Antibody variants against the NinB protein

The antibody Fv covered a mostly helical surface of NinB protein, where acidic side chains lay among nonpolar ones. None of these binders was made or assayed, so all structures and binding outcomes are computed predictions.

NinB sequence: MSKKEKPNIVVRKTPRGLQPVSGFDAEMLLAAPIGTEFNLVSLTRRSRPQLRTYWKALNEVVKATGKWPTSEKLHDALKRACGYVEIRYNLDGSSYIATDSISFEAMNHEEFCTYMDQAMAKLAEAVGYDPLAFLEAA

Starting Fv: VH: QVQLQESGPGLVKPSQTLSLTCSFSGFSLSAFLVGVGWIRQPSGKGLEWLAHINSDDDKYYNPSLKSRLTISKDTSKNQVSLKITSVTAADTAVYFCARLRSFSRIIFSWGQGTLVTVSS VL: DIQMTQSTSSLSASVGDRVTITCRASQSIGTFLNWYQQKPGKAVKLLIYWVSNLRSGVPSRFSGSGSGTDYTLTISSLQQEDFATYFCQQGKTINPTFGQGTKLEIK

Numbering runs sequentially along each chain. Binder residues carry the prefix VH or VL, and unprefixed residues belong to NinB. Each variant was built on the best design so far, called the baseline, which began as the starting Fv.

1. VH R101W/F103Y came with VL F32H. In CDR-H3, VH R101 had formed salt bridges with D130 and E136 and touched L132, while VH F103 lay against C113, M116 and D117. VL F32, in CDR-L1, also touched D117. Here is what the edits did: they lowered predicted affinity. No reliable pose emerged. Losing the arginine's charge was a plausible cause, though not an isolated one.

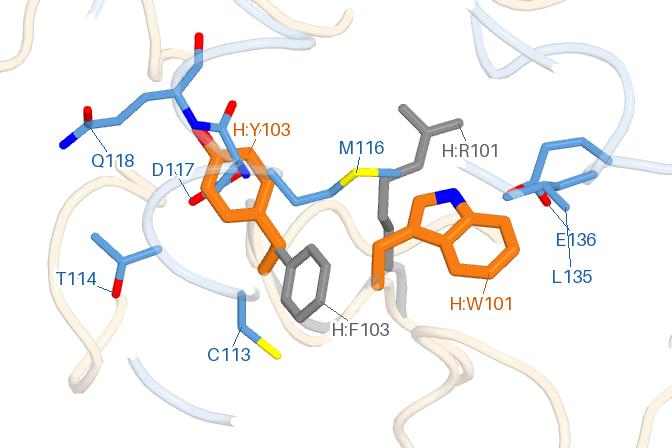
VH R101W/F103Y laid onto the baseline pose near C113, D117 and E136, with old side chains gray, new ones orange and target residues blue. These views use one predicted model apiece and draw its polar contacts as dashes; only those that persist from model to model count as bonds in the text.

2. Consider VH F103M, which replaced the ring lying on C113, M116 and D117. Predicted binding was about the same, and the baseline stayed. Methionine kept M116 and D117 and traded C113 for L132, suggesting that a flexible nonpolar chain could stand in for the ring.

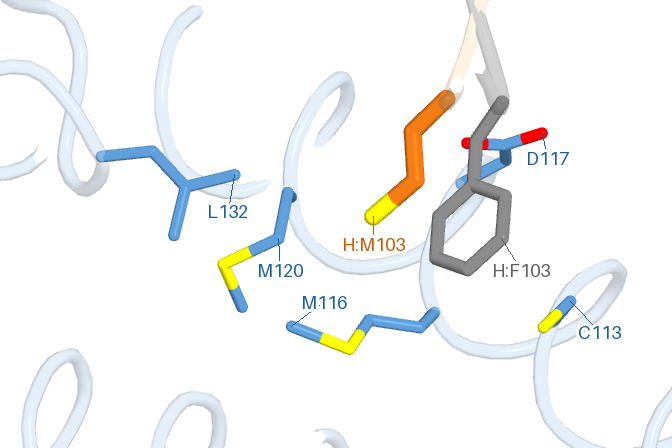
VH F103M beside C113, M116, D117 and L132.

3. VH F108V shortened a CDR-H3 residue that had rested against E136. With this edit made, binding was expected to be poorer. The complex could not be placed with confidence, but valine may have been too short to support that edge of the interface.

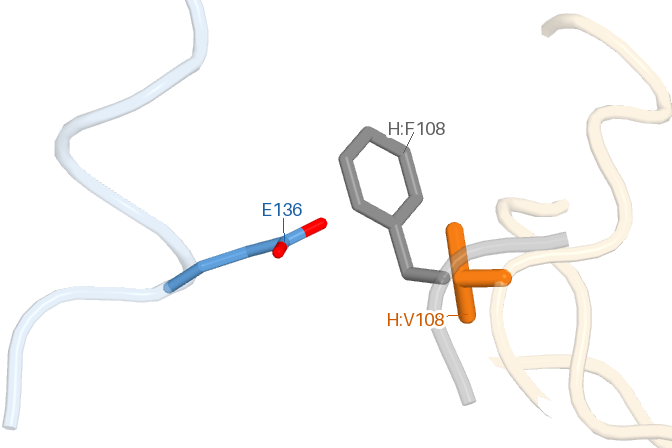
VH F108V beside E136.

4. VH F103R/S104T came with VL N53Q. VH F103 had covered C113, M116 and D117, VH S104 had hydrogen-bonded to D117, and VL N53 in CDR-L2 had grazed A124. Against the baseline, predicted affinity fell. The pose was uncertain. A charge beside nonpolar M116 may have been costly, but either accompanying edit could have contributed.

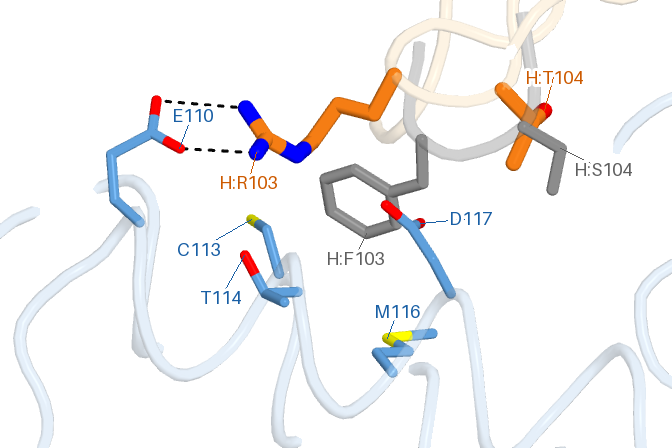
VH F103R/S104T near C113, M116 and D117.

5. VL N53I replaced the asparagine that only brushed A124. The model indicated a stronger interface, and this variant became the baseline. Isoleucine settled against A124, G128 and Y129, probably because a hydrocarbon side chain suited this uncharged patch better than a polar amide did.

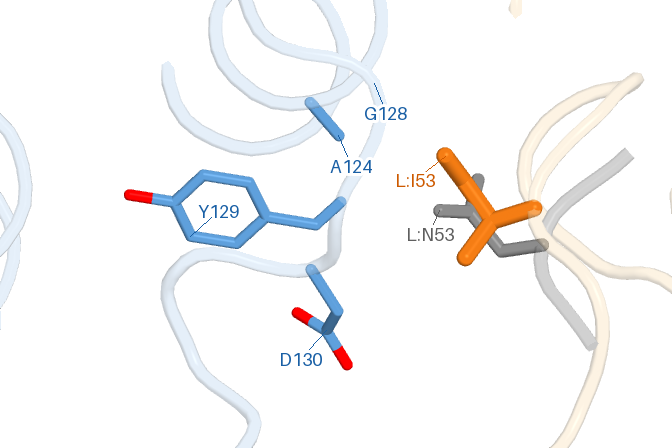
VL N53I beside A124, G128 and Y129.

6. VH S104T added a methyl group to the serine that had held D117 through backbone and side-chain hydrogen bonds. Its effect on the binder was a drop in predicted affinity. Threonine lost those bonds and scarcely reached D117. Since the hydroxyl remained, the likely problem was fitting a branched side chain so close to the helix.

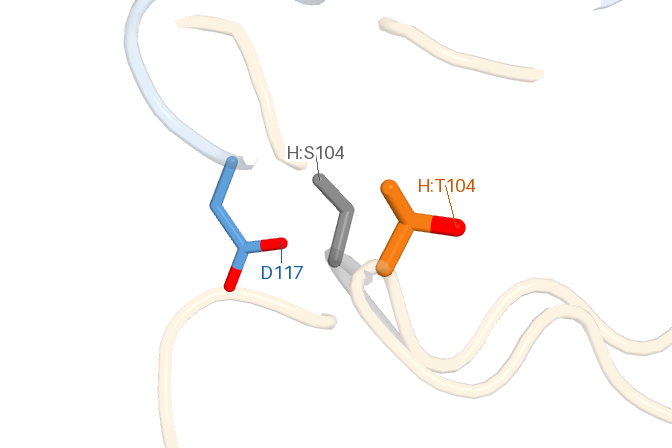
VH S104T beside D117.

7. Take VL T31W, at a CDR-L1 position in faint contact with A121 and E125. It hurt predicted binding. Tryptophan pressed against both residues, but the salt bridge from VH R105 to D117 disappeared. The bulky ring may have shifted the Fv, so that closer local packing came with a poorer overall fit.

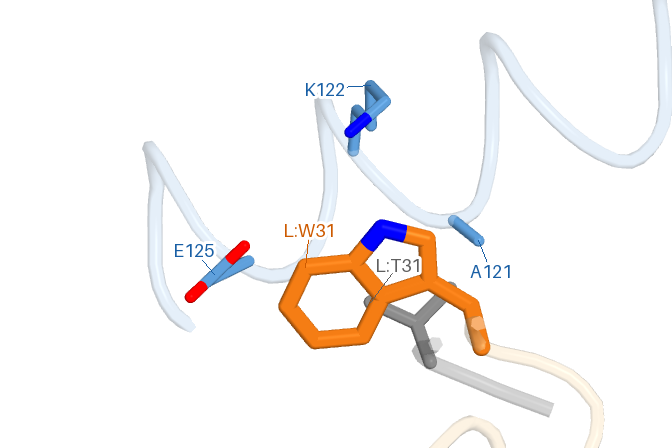
VL T31W near A121, K122 and E125.

8. VL F32T removed a ring that lay against D117 and Q118 in this baseline. With threonine there, binding was expected to be comparable, and the edit was not kept. The new residue only skimmed D117, while VH D56 lost a hydrogen bond to H109 and VH R105 lost its bridge to D117. The contacts did not explain why these losses were tolerated.

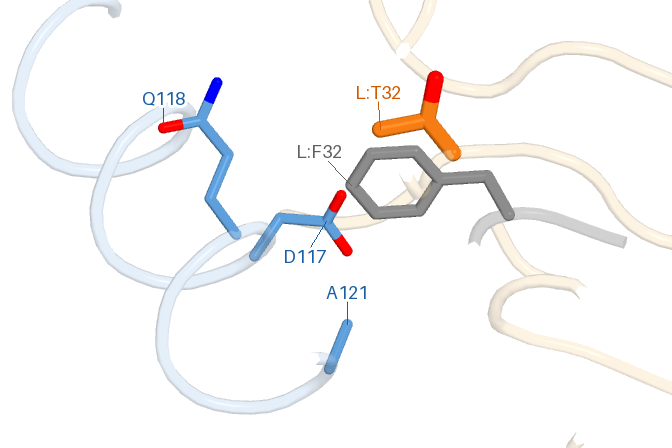
VL F32T near D117, Q118 and A121.

9. VH L33Y/R101S changed the CDR-H1 leucine touching L135 and the arginine paired with D130 and E136. Relative to the baseline, predicted affinity fell sharply. No dependable pose was found. Serine offered neither the reach nor the charge to join the two carboxylates, a likely cost, although the larger tyrosine may also have interfered.

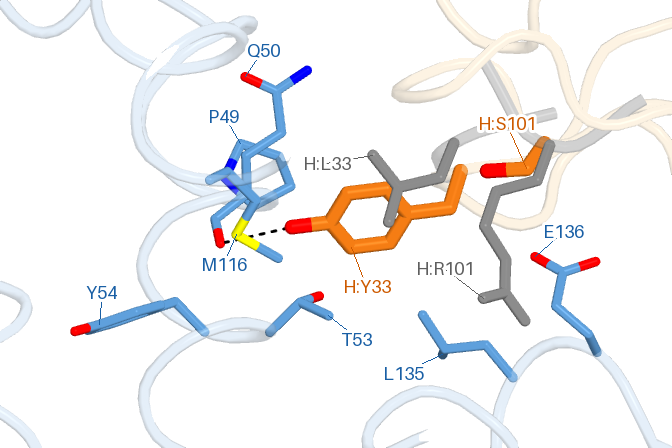
VH L33Y/R101S near Q50, T53, L135 and E136.

10. VH F103L/S104N/F108K altered, in order, the ring on C113, M116 and D117, the serine bonded to D117, and the ring on E136. The model reported a weaker interface. Leucine lost C113, asparagine kept the backbone hydrogen bond to D117 but not the other, and VL I53 left A124. Lysine gained a salt bridge to E136, which apparently could not make up for the other changes.

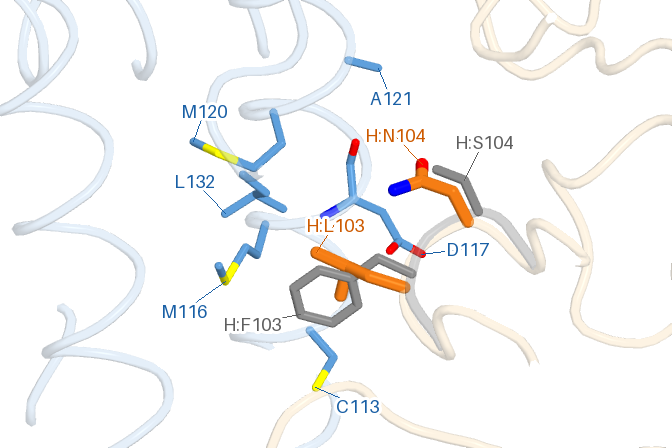
VH F103L/S104N near C113, M116 and D117.

11. VH R101Q/F103I replaced the arginine spanning D130 and E136 and the ring over C113, M116 and D117. What this pair did was lower predicted affinity greatly, leaving no trustworthy pose. Glutamine could donate hydrogen bonds but carried no charge. Every variant lacking VH R101 had fared poorly, which suggested that its salt bridges mattered, though it was never edited alone.

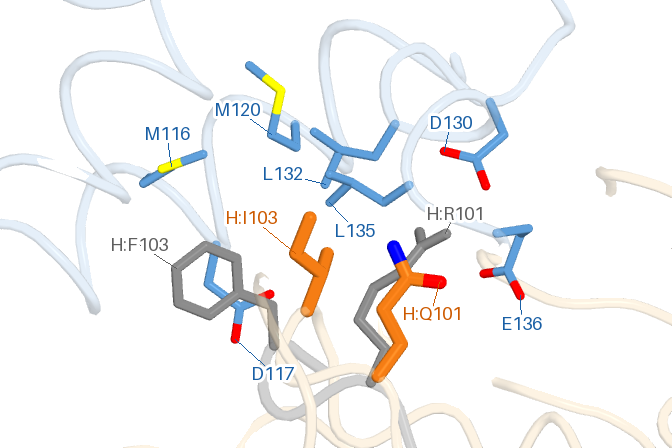
VH R101Q/F103I laid onto the baseline pose near M116, D117, D130 and E136.

12. Now consider VH R99N with VL T31H/W50V. VH R99 in CDR-H3 had paired with E136, VL T31 had grazed A121 and E125, and VL W50 in CDR-L2 had covered M120, A121, A124 and D130. The edits hurt predicted binding severely, and the pose was unresolved. Removing both a charge and a broad aromatic surface could account for this, but the individual costs were unknown.

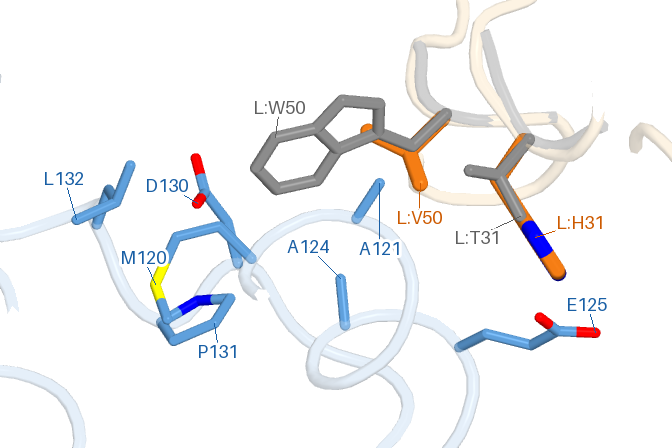
VL T31H/W50V laid onto the baseline pose near M120, A121, A124 and E125.

13. VH F32V/VL T31S trimmed a CDR-H1 ring resting on P49 and the threonine brushing A121 and E125. With both edits made, binding was expected to be far better, and the variant became the baseline. Valine touched P49 and Q50, while serine kept the same faint contacts. In CDR-H2, VH D56 gained a backbone hydrogen bond to R46 and VH D58 a salt bridge to it. Meanwhile VH F103 left M116 and D117, and VH R105 lost its bridge to D117. The smaller side chains perhaps let the Fv settle toward R46, but neither edit could be credited alone.

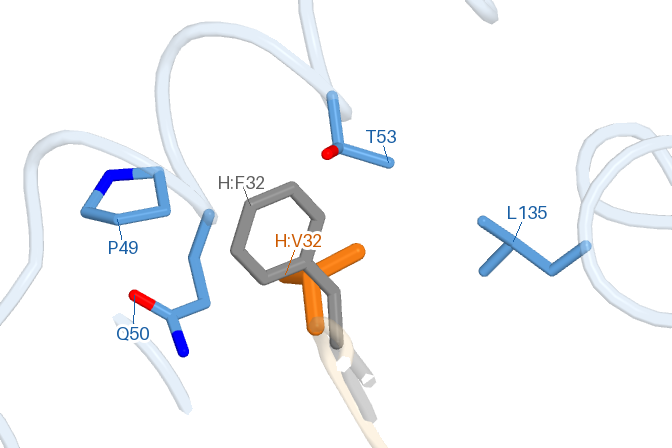
VH F32V near P49, Q50 and T53.

14. VL T93D placed a negative charge at a CDR-L3 position with no consistent target contact. Predicted affinity stayed near baseline, and the edit was dropped. Aspartate found no steady partner either, which probably explained the indifference, although VL I53 picked up G128.

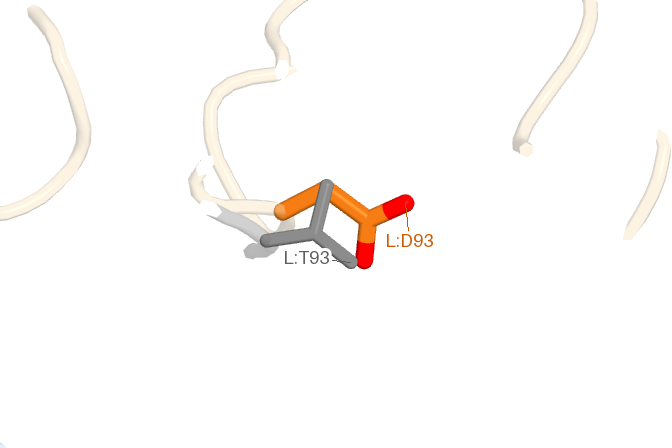
VL T93D, with no target residue close enough to be drawn.

15. VH L33T replaced the leucine that now touched Q50 and L135. The model left the interface about as strong, and the baseline stayed. Threonine kept only L135, VH F103 gained Q50, M116 and D117, and VL I53 lost A124. These gains and losses may have cancelled.

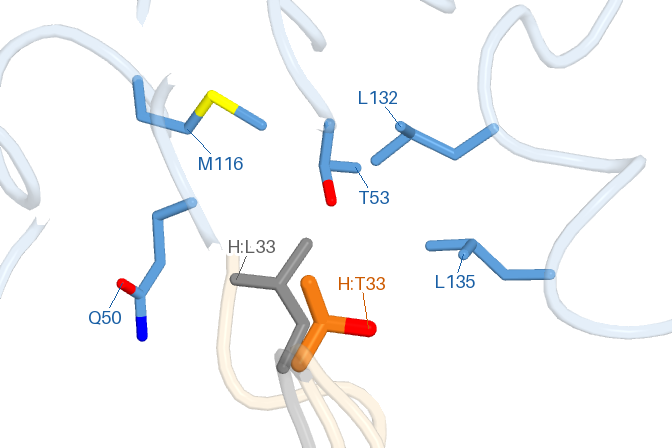
VH L33T near Q50, T53 and L135.

16. VH S104G came with VL F32R/I53V. The serine had hydrogen-bonded to D117, the phenylalanine had touched D117 and Q118, and the isoleucine had touched A124 and Y129. Here is what the edits did: they raised predicted affinity, and all were kept. VL R32 formed a salt bridge with D117 and lay against A121, VH G104 only grazed D117, and VL V53 retained Y129. VH F103 regained M116 and D117, and VH R105 bridged to D117 again. Charge pairing may have outweighed the lost hydrogen bond, with glycine giving the loop room, but no edit was isolated.

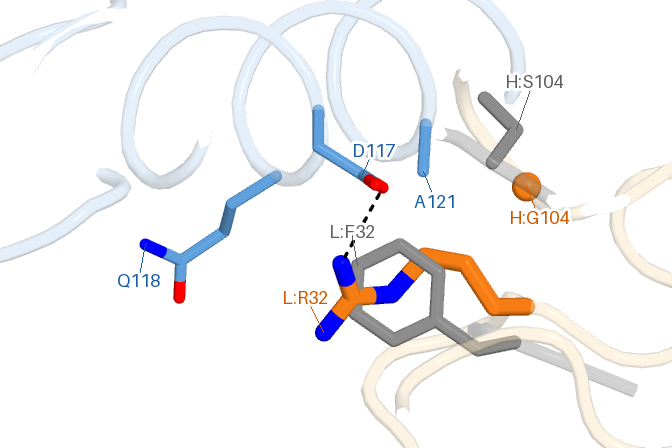
VH S104G/VL F32R near D117, Q118 and A121.

Variant 16 was the best design overall and was predicted to bind far better than the start. It carried VH F32V/S104G and VL T31S/F32R/N53V.

Final Fv: VH: QVQLQESGPGLVKPSQTLSLTCSFSGFSLSAVLVGVGWIRQPSGKGLEWLAHINSDDDKYYNPSLKSRLTISKDTSKNQVSLKITSVTAADTAVYFCARLRSFGRIIFSWGQGTLVTVSS VL: DIQMTQSTSSLSASVGDRVTITCRASQSIGSRLNWYQQKPGKAVKLLIYWVSVLRSGVPSRFSGSGSGTDYTLTISSLQQEDFATYFCQQGKTINPTFGQGTKLEIK

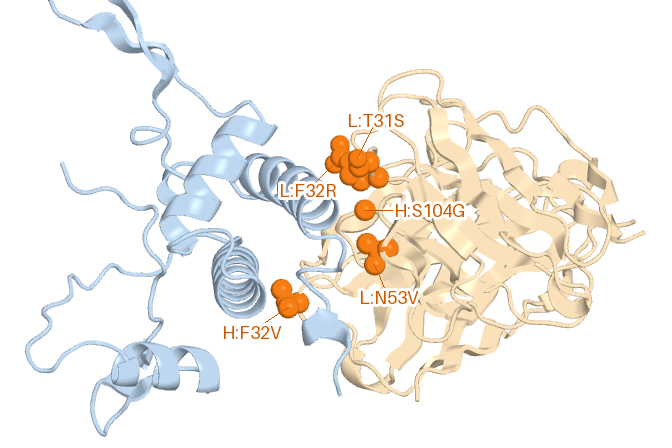
The whole final complex, with NinB pale blue, the binder pale orange and side chains that differ from the start as orange spheres.

The predictions favored positive charge facing NinB's acidic residues: VH R101 at D130 and E136, VH R99 at E136, and VH R105 and VL R32 at D117. The charges were reversed at R46, which met VH D56 and VH D58. Hydroxyl-bearing VL Y49 and VL S31 added hydrogen bonds to D130 and E125, respectively.

For packing, they favored aromatic rings at VL W50 and VH F108, phenylalanine or methionine at VH 103, and a branched nonpolar residue at VL 53. The best design had small residues at VH 32, VH 104 and VL 31, though each arrived with other edits. The predictions argued against tryptophan at VL 31, threonine at VH 104 and valine at VH 108 and, on the evidence of combined edits only, against giving up VH R99, VH R101 or VL W50.